Target: Response regulatory domain-containing protein

Target sequence: MNTPVAEQPFEVLLAEDHPGDVRLTREALKGSAVRINLSVAANGEETLAFLRRQGNYTGATRPSMVLLDLNMPKKNGWEVLLETKKDPELDCIPVVILTTSGAQEDIVRSYKLHANAYITKPNRMDRWAFIVKAMEEFLLHVARLPHTAARRKKTEAAERQLSRRTSRPSAPELSVGSISV

Starting binder sequence: PSARERLERLIEAAERLAAASGSPKAEAQLFLLMLYRQARRIGERRLRRIVRAEEREHRELVREHREALRRQ

Predicted structure:
């Protein structure tokens, strides 16, 4: 028996300081066949407070996914990614980098810091549609799984936990994937 | 091979196809596979089912890419 999609929204946190990009992302997600509740944090400090349920966010719902822009004030996206993946309570939350940068250096660095995926922000809504479809499929298959044990995972922040698989993608405009470390 | 091992092989193949084709579908598949990699709570049986479905989708994407190349 599946939980009907319409009964509970999936919680997604967007960490983005640019209002235009917030509007575009919100508009793209409205096309989703699943209900998504989008929360927005405009800087890195707010993002971490939301995830840690601190300050004004003590009642915040744990997101099923974080969409994280690298360029934000008051703790940039790199700092947020690092702190999220070092924290055993947070490191299981998928973090998707969503940024205008297509630089291979930033892609490599993101995966070395254990980002789950890297997306160069699409400049067309039809490309957004493919991303949203993949998000829908992921959320439906995995975000509602019973959590039987919070893994006290070996922290992904430990340097020796590096995955050794590396690829050199010639990243297209829509760059997704692990370059494996 | 385990479902996790199959997933890793599929990710490598999807990386190559996305790079070679630039196809939005191929890029979206790679994105989805990367999300599954990190979903550690998926059990072996469910992940095997997911991976099998994605392997089929990947073969379709490869076929589409080869067909597009022939028309070029």
């Amino acid at each position: 028996m599946n939980t009907p999609v319409a009964e509970q929204p999936f919680e997604v946190l967007l960490a983005e300081d640019h209002p235009g990009d917030v509007r575009l992302t919100r508009e793209a997600l409205k096309g989703s066949a699943v209900r998504i509740n989008l929360s927005v944090a405009a800087n890195g400090e707010e993002t971490l407070a939301f995830l840690r349920r601190q300050g004004n966010y003590t009642g915040a719902t744990r997101p099923s996914m974080v969409l994280l822009d690298l360029n934000m004030p008051k703790k940039n996206g790199w700092e947020v990614l690092l702190e999220t993946k070092k924290d055993p309570e947070l490191d299981c939350i998928p973090v998707v980098i969503l940024t205008t940068s297509g630089a291979q250096e930033d892609i490599v660095r993101s995966y070395k810091l254990h980002a789950n995926a890297y997306i160069t922000k699409p400049n067309r809504m039809d490309r957004w549609a493919f991303i949203v479809k993949a998000m829908e499929e992921f959320l439906l298959h995995v975000a509602r799984l019973p959590h039987t044990a919070a893994r006290r995972k070996k922290t992904e922040a430990a340097e020796r936990q590096l995955s050794r698989r590396t690829s050199r993608p010639s990243a297209p405009e829509l760059s997704v994937g692990s370059i494996s470390v | 091979p385990s479902a996790r091992e199959r997933l890793e092989r599929l990710i490598e193949a999807a990386e190559r196809l996305a790079a070679a084709s630039g196809s939005p579908k191929a890029e979206a598949q790679l994105f989805l596979l990367m999300l599954y990699r990190q979903a550690r709570r998926i059990g072996e049986r469910r992940l095997r089912r997911i991976v099998r479905a994605e392997e089929r989708e990947h073969r379709e994407l490869v076929r589409e890419h080869r067909e597009a190349l022939r028309r070029q």

All structures and binding effects described here are computed predictions that only experiments could confirm.

## Variant 1: G22D+L35T

Binding is evaluated for G22D+L35T, which is predicted to hurt it severely. In the parent, the binder's loop residue G22 only grazes target R127, while L35 in helix 2 rests against target M65 and F138. The variant cannot be placed reliably on the target. Threonine may be too short and polar for that hydrophobic spot, but losing a flexible glycine could also matter, and neither replacement is tested alone.

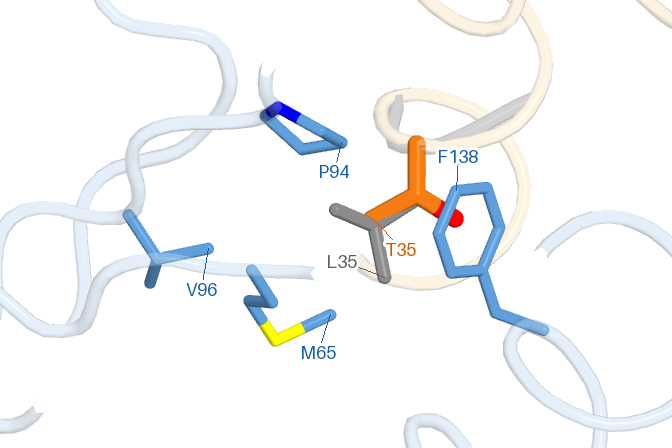
L35T laid onto the parent's pose, with the old side chain in gray, the new one in orange and target M65, P94, V96 and F138 in blue. The close-ups each come from a single predicted structure, whose polar contacts are dashed; the text counts only contacts that most of the models share.

## Variant 2: Y36L

With Y36L, the binder is predicted to hold the target about as tightly as the parent does. Y36 in helix 2 lies against target F138 and hydrogen-bonds to target H141, whereas leucine only brushes them. The pose shifts, and binder I42 loses contact with target V142. The tyrosine's hydrogen bond appears dispensable, but with no gain the parent stays.

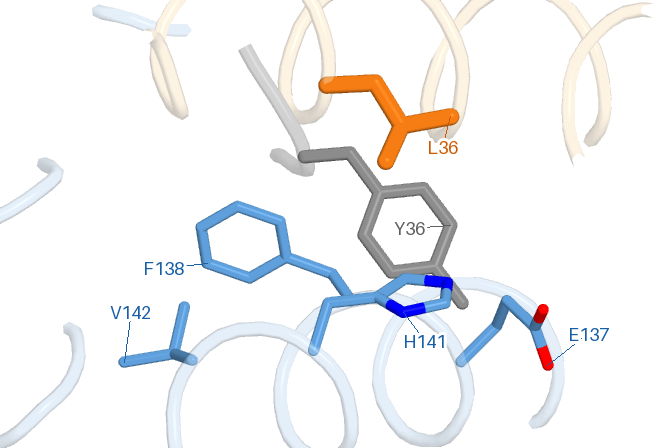
Y36L beside target E137, F138, H141 and V142.

## Variant 3: E15V+F31Y

The predicted effect of E15V+F31Y on binding, judged against the parent, is a large reduction. Binder E15 in helix 1 hardly meets target I179, but F31 in helix 2 nestles among target V96, A117, I119, I131, A134, M135 and V176. No dependable binding pose emerges. Burying a tyrosine hydroxyl in this nonpolar pocket is the likelier problem, though E15V may contribute.

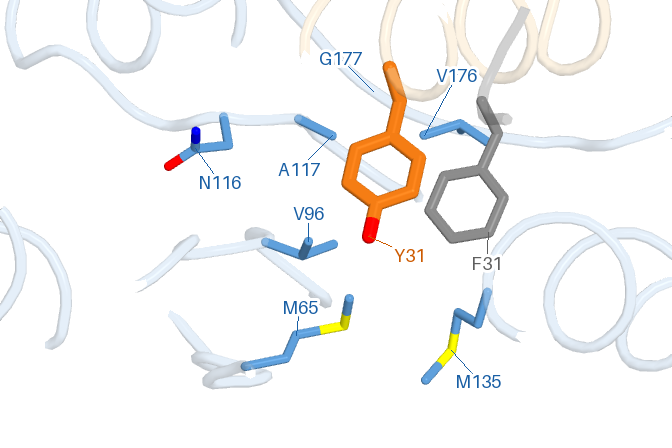
F31Y among target M65, V96, N116, A117, M135 and V176.

## Variant 4: L30I

L30I behaves in the model as a binder roughly equivalent to the parent, which is retained. L30 in helix 2 leans on V176, near the target's C-terminus. Isoleucine makes no lasting contact and the binder takes a different pose, which suggests that the V176 contact adds little.

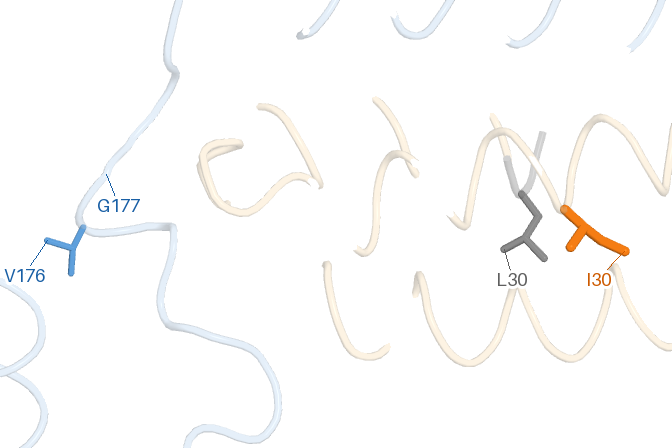
L30I near target V176 and G177.

## Variant 5: A28L

Evaluation of A28L predicts serious harm to binding. The small methyl group of A28 in helix 2 sits against target F130, and with leucine there the model finds no convincing complex. The binder's helix probably lies too close to the target's helix to admit a larger side chain, even a hydrophobic one.

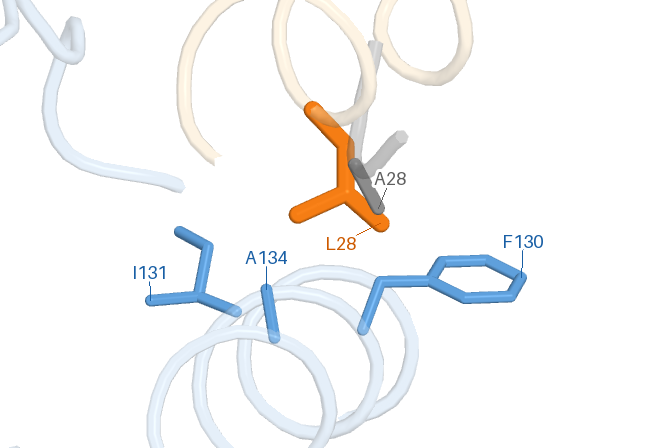
A28L facing target F130, I131 and A134.

## Variant 6: F31E

With F31E, the binder is expected to hold the target far more loosely, and its placement becomes uncertain. Glutamate removes the aromatic ring from the pocket around target V96, I119 and I131 and introduces a charge that is costly to bury. This replacement shows on its own that the prediction is sensitive to position 31. Like the tyrosine variant, it is consistent with a pocket that wants a wholly nonpolar occupant.

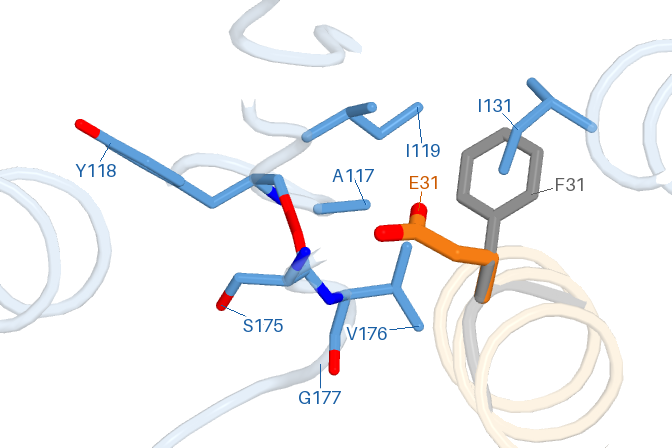
F31E laid onto the parent's pose, with target A117, Y118, I119, I131 and V176.

## Variant 7: L32E

The computed effect of L32E on binding is a steep reduction from the parent. L32 in helix 2 covers A134, E137 and F138 on a target helix, and the variant has no trustworthy pose. Glutamate probably both sacrifices hydrophobic contact and puts a negative charge next to that of target E137.

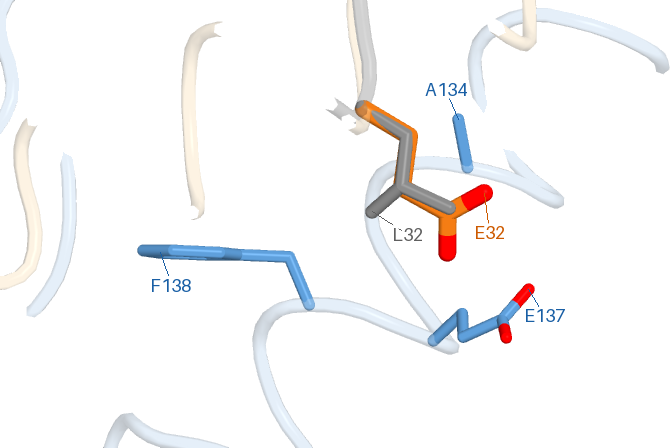
L32E laid onto the parent's pose, with target A134, E137 and F138.

## Variant 8: M34R

M34R behaves as an improved binder in the prediction and becomes the parent. M34 in helix 2 only skims target Y111 and N116. In a shifted pose, arginine lies against Y111 and hydrogen-bonds to it. This part of the target seems to suit a long side chain with a polar tip, which can form bonds that methionine does not.

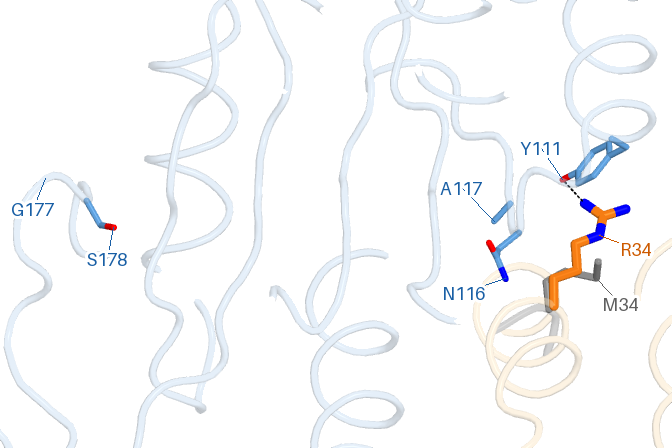
M34R near target Y111, N116 and A117.

## Variant 9: R41N

Evaluated on the new parent, R41N is predicted to help binding and is carried forward. R41, in the binder's loop after helix 2, makes only glancing contact with target C92 and L145. Asparagine settles against target L145 and I179. A compact, uncharged side chain may fit more easily beside these hydrophobic residues, and asparagine is also well suited to turns.

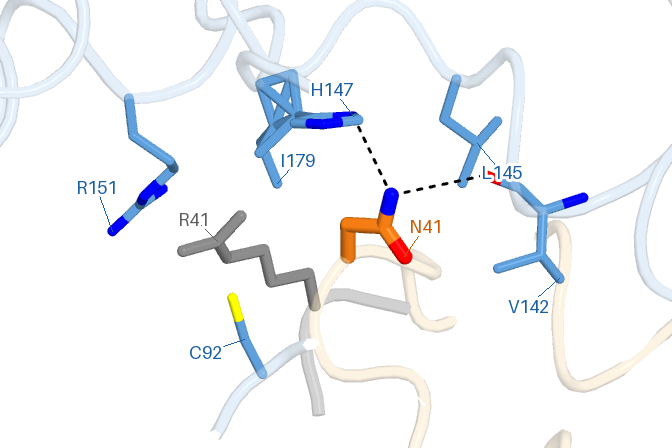
R41N with target C92, V142, L145 and I179.

## Variant 10: P24V

With P24V, the modelled grip on the target is much looser than the parent's. P24, at the start of helix 2, contacts target R127 and F130. Valine keeps only F130, and the pose shifts. Beyond the lost contact, proline's rigid ring may help set up the end of the helix in a way that valine cannot.

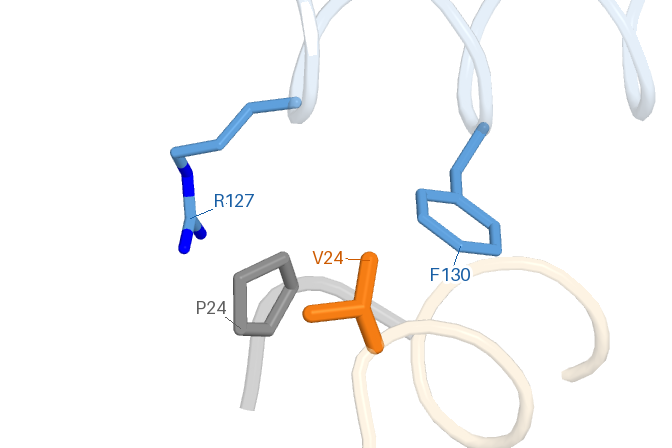
P24V beside target R127 and F130.

## Variant 11: I42L

The predicted effect of I42L on binding is essentially neutral, so the parent is unchanged. Either side chain at this loop position rests on target V142, although with leucine the pose shifts and binder A39 loses contact with target F138. The site appears to accept both hydrophobic shapes.

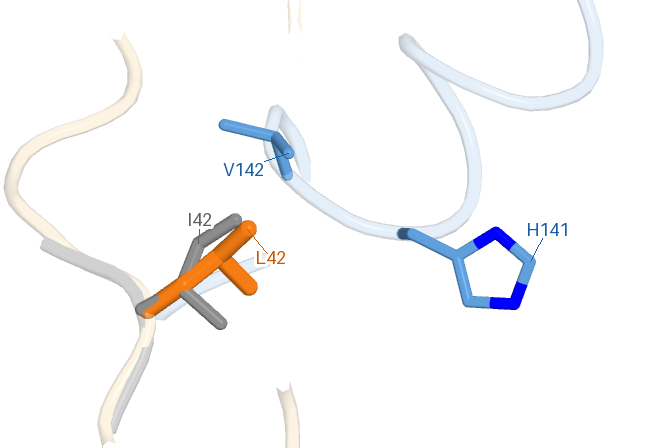
I42L, with the parent laid onto the new pose, near target H141 and V142.

## Variant 12: Q29H+R34Q

Q29H+R34Q is modelled as an improved binder, and both replacements pass into the parent. Position 29 in helix 2 has no persistent target contact as either residue. R34, which since R41N only grazes target Y111 and N116, gives way to a glutamine that lies along target A117 and Y118 and hydrogen-bonds to the Y118 backbone.

The pose shifts, and neighbors in helix 2 join in. Binder R37 hydrogen-bonds to the backbone of target H114, while binder Q38 contacts target P94 and bonds to the backbone of target V95. Glutamine's amide is a natural partner for the backbone of a strand, so the contacts point to R34Q, but a contribution from Q29H cannot be excluded.

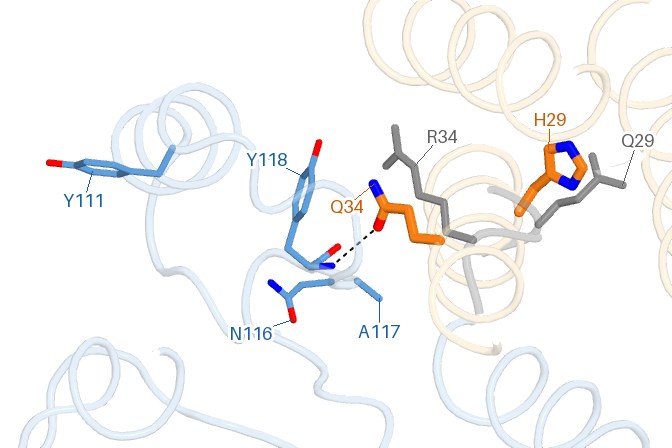
R34Q and Q29H, with target Y111, N116, A117 and Y118.

## Variant 13: Q34S+E54M

Binding is evaluated for Q34S+E54M, which is predicted to hurt it badly. Serine loses the bond to the target's Y118 backbone and only just reaches target N116 and A117. As the pose shifts, binder L35, R37 and Q38 lose their contacts with target A117, H114 and P94, respectively. In helix 3, M54 removes the like-charge pairing of binder E54 with target E137 but forms no stable contact. Serine's short reach is a plausible cause, though the two replacements are not separated.

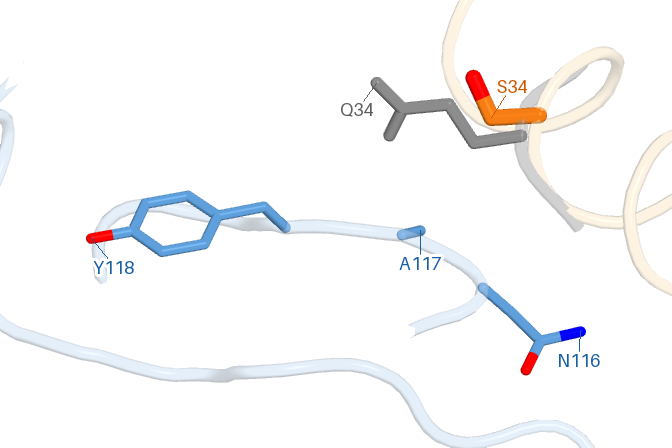
Q34S near target N116, A117 and Y118.

## Variant 14: L32S

With L32S, the binder is predicted to hold the target far more weakly. Leucine's contacts with target A134, E137 and F138 give way to a complex the model cannot settle on. Serine is uncharged, so repulsion alone cannot explain why position 32 is so sensitive. Loss of hydrophobic coverage fits both this variant and L32E.

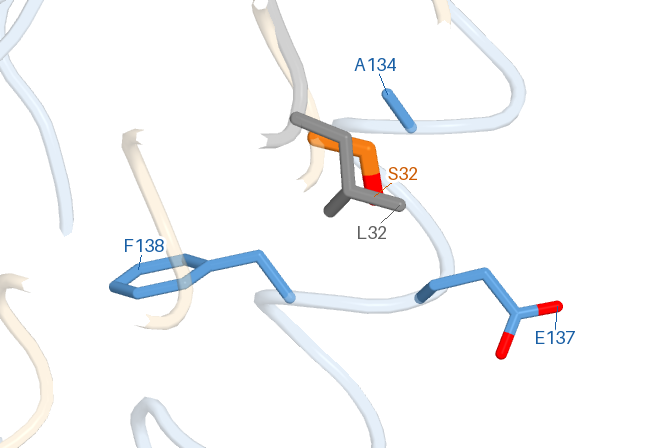
L32S facing target A134, E137 and F138.

## Variant 15: R66E

The computed effect of R66E on binding is about neutral, and the parent stands. Neither arginine nor glutamate at this helix 3 position engages the target, which probably explains why reversing the charge matters so little.

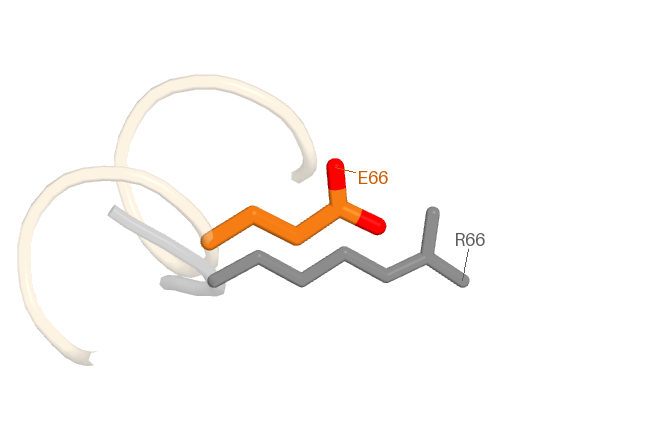
R66E, with no target residue close enough to be drawn.

## Final design and what the target favors

The best design is variant 12, which differs from the start by Q29H+M34Q+R41N and is predicted to bind far better, with a confidently modelled interface.

Final binder sequence: PSARERLERLIEAAERLAAASGSPKAEAHLFLLQLYRQARNIGERRLRRIVRAEEREHRELVREHREALRRQ

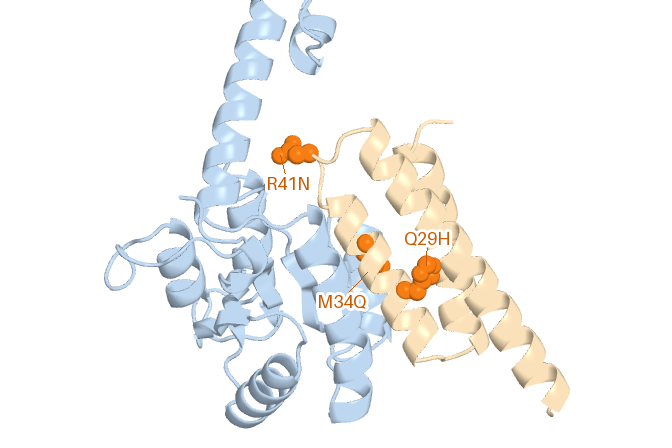
The final complex, with the target in pale blue, the binder in pale orange and the side chains that differ from the start as orange spheres.

The predictions favor a binder whose helix 2 presents a closely fitted hydrophobic face. Binder F31 fills the pocket around target V96, I119, I131 and M135, L32 covers target A134 and F138, and L35 meets target M65, A117 and F138. Near target F130, the models prefer proline at binder position 24 and a small side chain at 28.

Beside this core, they favor polar side chains long enough to reach the target's backbone: binder Q34 to Y118, R37 to H114 and Q38 to V95. Asparagine is preferred over arginine at binder position 41, although its contacts do not persist in the final model. Positions 30, 36, 42 and 66 tolerate the replacements tried, without predicted gain.

The predictions argue against polar or charged residues in the hydrophobic core, added bulk at 28 and replacing P24 with valine. They also disfavor shortening Q34, though that evidence comes from a paired replacement.